The target, a DUF6950 domain-containing protein from Phyllobacteriaceae: MIVEEFIAAEAAKPFAWARDDCTMMCDRWVRLCRGVSPVTAGLILYHDRETAFALLPRLPQLMNRGMRRAGVETTSEPLAGDVGLVVFGDRIGPALHAGAHWITRHEDGFMAAPLKNFWKAWAI

The starting binder, a nanobody of 123 residues: QVQLVESGGGLVQAGGSLRLSCTASGRTGSILAIAWFRQAPGKERDRVSAITIKRGTTWYHDSVKGRFTISRDNAKNTVYLQMNSLKPEDTAVYYCAALGFDESELRLTFNYWGQGTQVTVSS

The predicted pose of the binder on its target:
Amino acid sequence: MIVEEFIAAEAAKPFAWARDDCTMMCDRWVRLCRGVSPVTAGLILYHDRETAFALLPRLPQLMNRGMRRAGVETTSEPLAGDVGLVVFGDRIGPALHAGAHWITRHEDGFMAAPLKNFWKAWAI
Amino acid sequence: QVQLVESGGGLVQAGGSLRLSCTASGRTGSILAIAWFRQAPGKERDRVSAITIKRGTTWYHDSVKGRFTISRDNAKNTVYLQMNSLKPEDTAVYYCAALGFDESELRLTFNYWGQGTQVTVSS
Repeated sequence: MIVEEFIAAEAAKPFAWARDDCTMMCDRWVRLCRGVSPVTAGLILYHDRETAFALLPRLPQLMNRGMRRAGVETTSEPLAGDVGLVVFGDRIGPALHAGAHWITRHEDGFMAAPLKNFWKAWAI
Repeated sequence: QVQLVESGGGLVQAGGSLRLSCTASGRTGSILAIAWFRQAPGKERDRVSAITIKRGTTWYHDSVKGRFTISRDNAKNTVYLQMNSLKPEDTAVYYCAALGFDESELRLTFNYWGQGTQVTVSS
């Protein structure tokens, strides 16, 4: 599956915490491409908005742990289909490299950021 | 620059069927997905079903799963919603909307909307 088609299919669905949010979208993509789950490997556990918010300050460390345990290598030159921790305003969160932009899923919609805005990325 | 036109609405008895059509024209190459929304009087607009243009990946709201089927005919730039086993609760104005990337807002959003078609299900 091409990452653009994956993003279109994700955007066709309404947002839902712990199912159709930024973290779970990225996890589904890594599972599709690599057969591994950074969420499972990193023990990233939440089930609603409240527990998701409680997790957010730790999410970069947990994602890094999950990717490392899943055997997914970092990259300093991300390409389409890669996953990143990307800056959106004053926050950092999981996103997919869609070729021209990083794309993330938020409660208020799908947002894009310039390609230079990543803090860390993984080659998928 | 994309126009969407719905058709196929009408009055039908409970248990009946209707097929809605959404035909796109203009710069249709930018459309990533088509979704059907519905709005009953006094209620918020709800997403009912969606389909991606390239691969035909579908999504259904739980309230319509097993009764409604979305499909596409890319040669005709048309998306269909087959509505079976209709209930009075399905009465609403149905809208199709197109998902695209908005470069100026840096967002994926439903940028283009049809005028709506009325579906009325009598008991």

The site lay along the target's N-terminal helix, which exposed E4, E5 and a patch of alanines (A8, A9, A11, A12) before turning into a loop at K13 and P14. It continued onto the target's H101 and a strand running from F110 to A112. The nanobody, numbered sequentially here, set CDR2 against the helix, while its framework R47 hydrogen-bonded to the backbone of target A11, A12 and K13. CDR3 reached from the helix to the strand and paired with the strand through main-chain hydrogen bonds. All structures and outcomes here were computed, and experiments might tell a different story.

The first mutant, L32→R + F101→Y + F110→L, scored far below the starting design, which stayed the incumbent. It could not be placed reliably on the target. Binder L32 in CDR1 and F110 in CDR3 had only grazed the helix, at A8 and A11, whereas binder F101 had rested against target H101 and A112. A hydroxyl on that ring, or a charge near the alanines, may have been hard to accommodate, but the changes could not be separated.

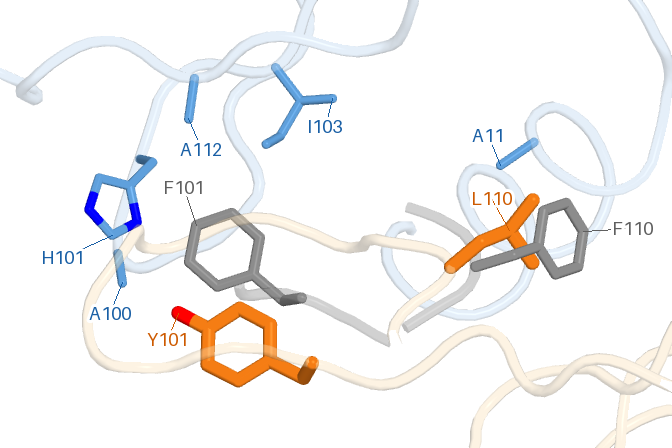
F101→Y and F110→L near target A11, H101 and A112, overlaid on the earlier pose, with old side chains gray, new ones orange and target residues blue. Only one of the repeated predictions is pictured each time, with dashes for its possible hydrogen bonds; the description keeps to bonds found in a majority of the models.

T52→R + L99→P + F110→V was predicted to be severely damaging, and no credible complex emerged. Binder T52 in CDR2 had hydrogen-bonded to target E5 and sat against A8 and A9, and binder L99 in CDR3 had covered A11. Alanines let a partner come very close to a helix, so arginine may have lacked room. Proline could also have distorted the base of CDR3.

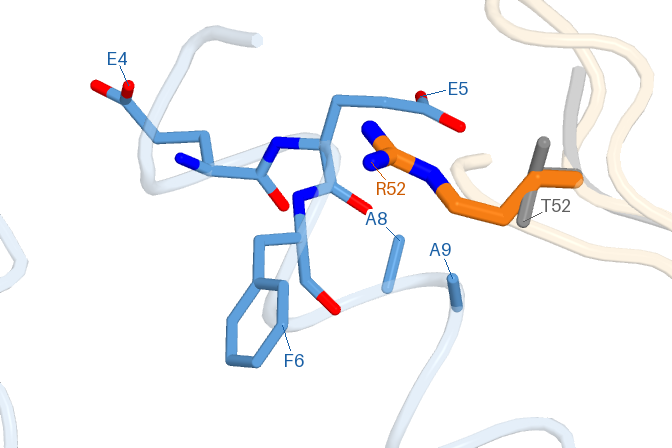
T52→R beside target E5, A8 and A9, overlaid on the earlier pose.

With T57→I + E105→R, predicted affinity rose, and this mutant became the incumbent. In CDR2, I57 lay against target A9 as the threonine had, offering a wholly nonpolar side chain to a methyl group. Position 105 in CDR3 made no lasting contact with either residue, although its charge reversal might have acted at a distance on this acidic target. The contacts did not reveal which change mattered.

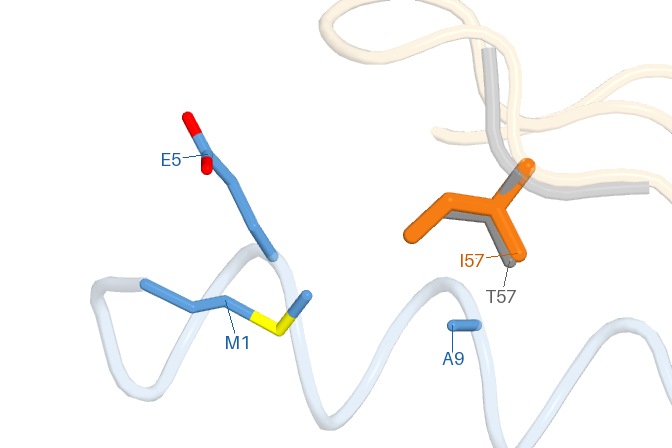
T57→I with target M1, E5 and A9.

R55→A scored above the incumbent and was carried forward. In the incumbent, this CDR2 arginine had leaned on target M1 and E5 and formed a salt bridge with E5, while alanine made no steady contact. The lost contacts did not explain the gain. An exposed salt bridge may simply have repaid too little of the cost of desolvating and ordering a long side chain.

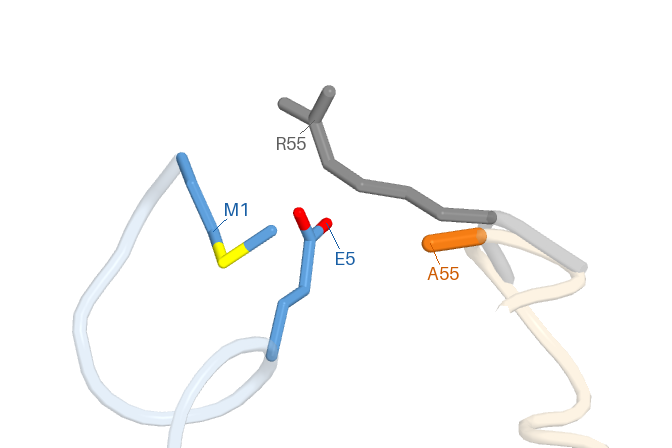
R55→A with target M1 and E5.

I34→V + T109→G was predicted to be tolerated, with no clear gain, and was not kept. Neither binder position, in CDR1 and CDR3 respectively, engaged the target before or after, so trimming them removed nothing from the interface.

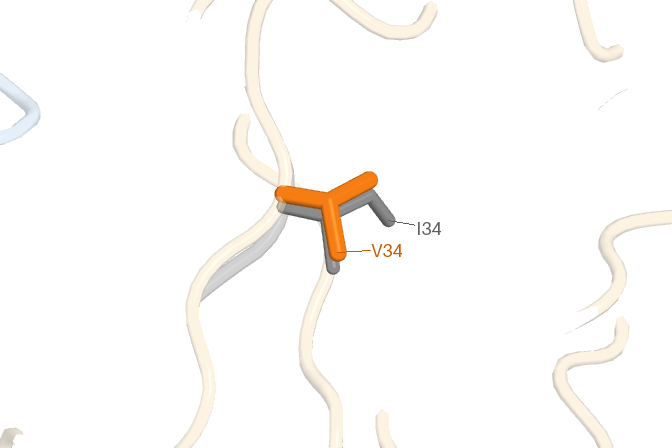
I34→V, with no target residue near enough to draw.

For L99→I + L108→N, predicted affinity fell steeply and the binding mode became uncertain. Binder L99 had covered target A11, and binder L108 had both lain against target F110 and hydrogen-bonded to it through the main chain. Asparagine retains those backbone groups but offers a polar amide to an aromatic ring, while isoleucine moves the branch closer to the backbone. Either could have unsettled CDR3.

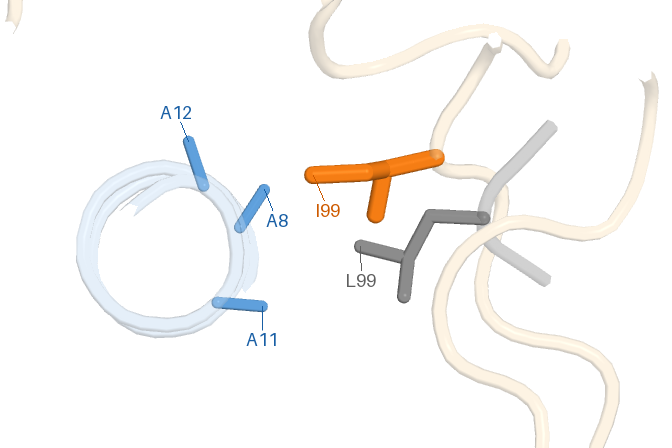
L99→I with target A8, A11 and A12.

The mutant F101→Q was predicted to bind more weakly than the incumbent. Glutamine did not maintain the phenylalanine's contacts with target H101 and A112. Further along CDR3, binder R107 came away from target M111, and binder L108 lost its main-chain hydrogen bond to target F110. Since this was a single change, it suggested that the ring both covered its own patch and helped hold the loop against the strand.

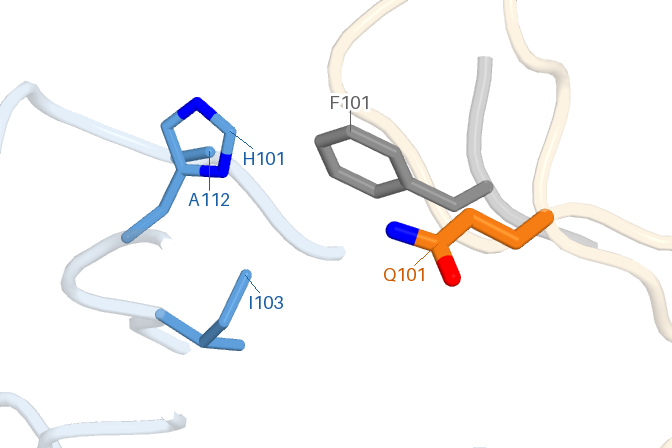
F101→Q with target H101, I103 and A112.

T52→W + L106→V + R107→L fell far below the incumbent and gave no dependable model of the complex. Binder T52 had fitted against target A8 and A9, probably too tight a place for an indole. In CDR3, L106 had contacted target H101 and A112 and paired with the backbone of A112, while R107 had lain along M111 and hydrogen-bonded to the backbone of D108. Valine has less reach than leucine, and leucine cannot donate a side-chain hydrogen bond, so both parts of the site may have suffered.

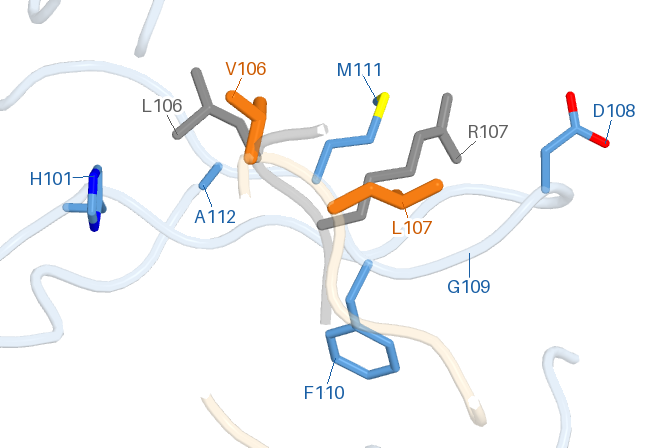
L106→V and R107→L near target H101, D108, M111 and A112, overlaid on the earlier pose.

I57→T + T109→G left predicted affinity about level, and the incumbent was retained. The restored threonine touched target A9 just as isoleucine had, and binder position 109 again made no steady contact. Either β-branched residue seemed to serve at 57, which cast doubt on isoleucine as the source of the earlier gain.

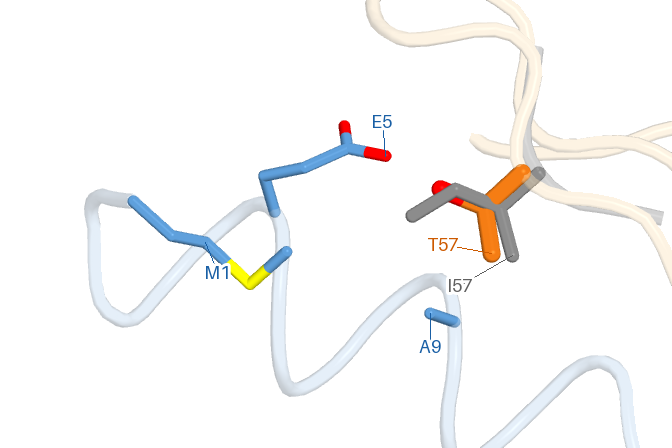
I57→T with target M1, E5 and A9.

L32→Y was predicted to be neutral and was set aside. Like the leucine, the tyrosine only brushed target A8. This CDR1 position appeared to lie at the rim, with room for a ring but little here for it to bury.

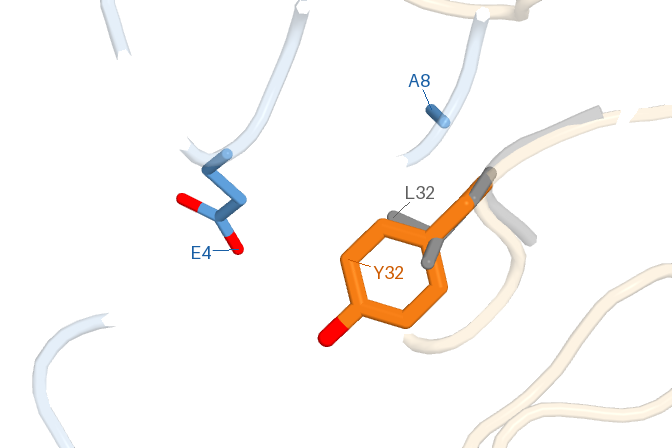
L32→Y with target E4 and A8.

A50→V + F101→L + R107→K scored below the incumbent. In CDR2, V50 still met target A12, but in CDR3, L101 kept target H101 without reaching A112. K107 lacked the arginine's hydrogen bond to the D108 backbone and only skimmed M111. Binder R47 also lost touch with target P14, as did binder L106 with target H101.

New contacts appeared near the start of the helix, where binder L32 met target E4, binder K54 formed a salt bridge with it, and the backbone of binder A55 hydrogen-bonded to target E5. The nanobody seemed to have shifted toward the glutamates, a poor trade that could not be pinned on any one change.

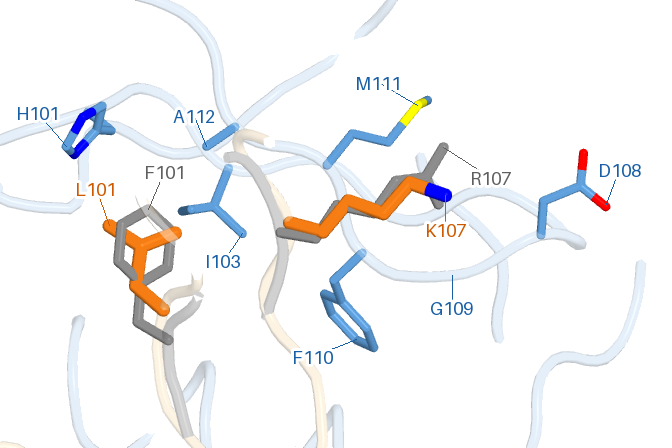
R107→K and F101→L with target H101, D108, M111 and A112.

L32→I + T52→W + L106→F was predicted to be heavily damaging, leaving the nanobody without a well-defined position. Binder L32 had made only a glancing contact with target A8, so the bulkier replacements were likelier causes. Tryptophan again had to fit where T52 met A8 and A9, and phenylalanine where L106 met target H101 and A112. Every mutant that enlarged position 52 had scored far lower, though always with other changes present.

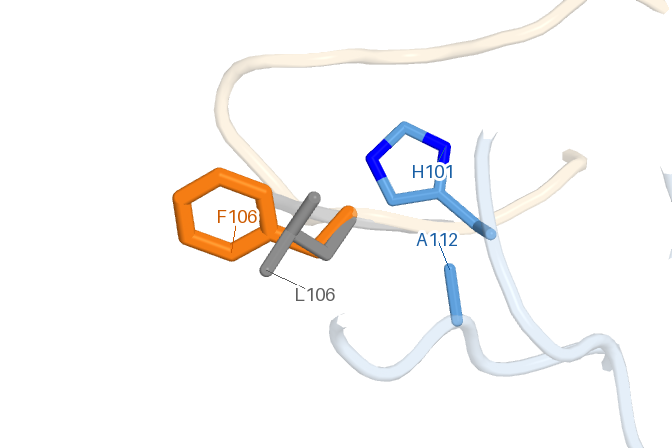
L106→F near target H101 and A112, overlaid on the earlier pose.

Predicted affinity fell with L106→T + F110→W. Binder T106 preserved the main-chain hydrogen bond to target A112 but lost the leucine's packing against H101 and A112, while binder W110 remained marginal at A11. Binder F101 slid from those same residues onto target I103, binder R105 moved against target H101, and binder W59 picked up A12. Backbone pairing alone was apparently not enough, and the leucine may have helped seat F101, although the tryptophan could also have driven the rearrangement.

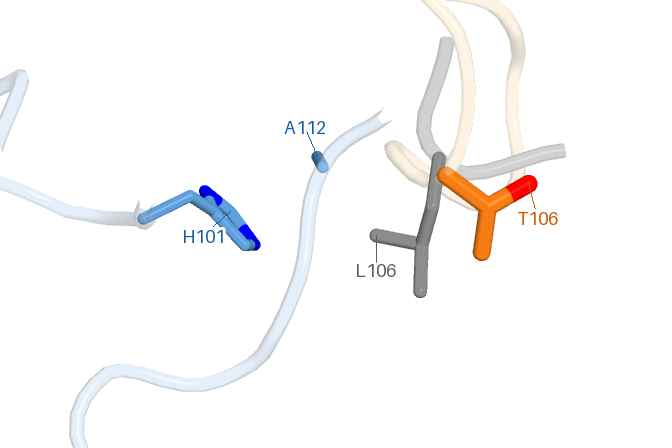
L106→T with target H101 and A112.

T109→G on its own scored level with the incumbent and was not adopted. Neither threonine nor glycine at this CDR3 position held any contact with the target. That made it less likely that glycine had masked an effect of I34→V or I57→T in the earlier pairs.

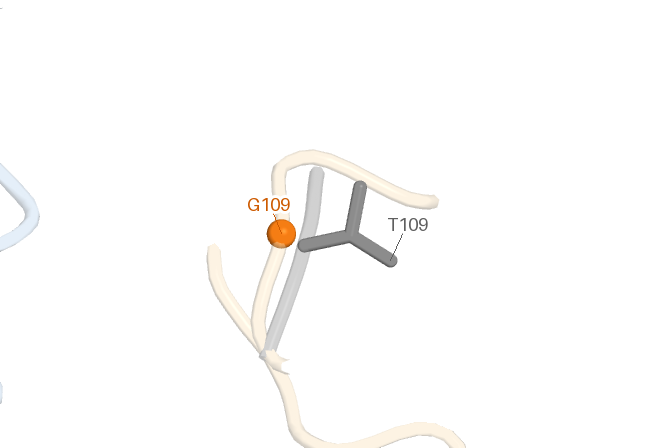
T109→G, with no target residue within drawing range.

L32→Y + I34→V + G100→T was predicted to bind more tightly and replaced the incumbent. Binder Y32 now lay against target E4, where the leucine had merely grazed A8, while V34 and the CDR3 residue T100 made no steady contact. Since L32→Y and I34→V had shown no benefit before, the gain probably came from T100 or from the combination. Replacing glycine could have stiffened CDR3 next to L99 and F101, but that change was never examined alone.

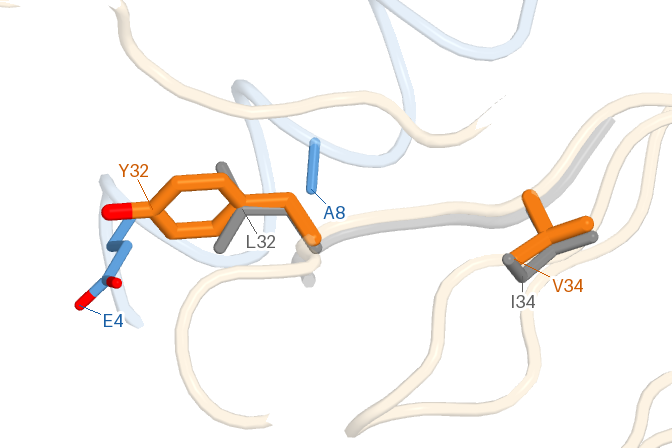
L32→Y and I34→V with target E4 and A8.

That mutant was the best of the run. It carried L32→Y + I34→V + R55→A + T57→I + G100→T + E105→R, gave a confidently modelled interface, and scored far above the starting design.

Its sequence: QVQLVESGGGLVQAGGSLRLSCTASGRTGSIYAVAWFRQAPGKERDRVSAITIKAGITWYHDSVKGRFTISRDNAKNTVYLQMNSLKPEDTAVYYCAALTFDESRLRLTFNYWGQGTQVTVSS

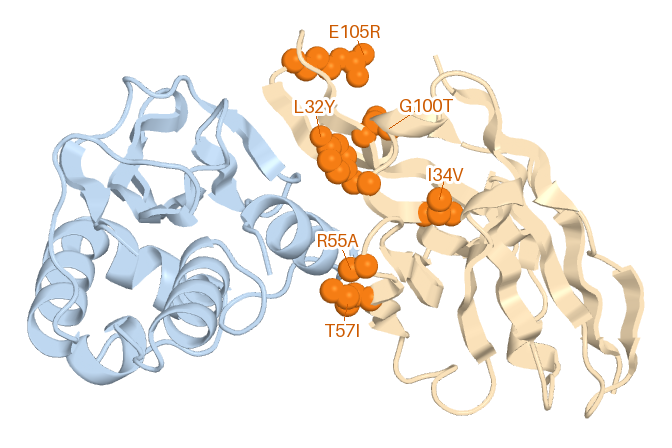
The whole final complex, with the target pale blue, the binder pale orange and side chains that differ from the start as orange spheres.

Overall, the predictions favored a close, largely nonpolar fit over the target's alanine-rich helix. On the binder, that meant small residues at 50 and 52, a β-branched one at 57 and leucine at 99, with R47 bonding to the backbone at the helix end and W59 covering target K13 and P14. At the strand they favored keeping binder F101 and L106 against target H101 and A112, R107 along target M111, and L108 on target F110, with the main-chain pairing intact. Of these, only F101 was probed by a single change.

The rim was more forgiving in the models, accepting tyrosine at binder 32 and glycine at 109, and preferring alanine to arginine at 55. The predictions argued against bulk at 52, against polar or reshaped replacements for the hydrophobic CDR3 residues 99, 101, 106 and 108, and against counting on salt bridges to target E4 or E5 for affinity.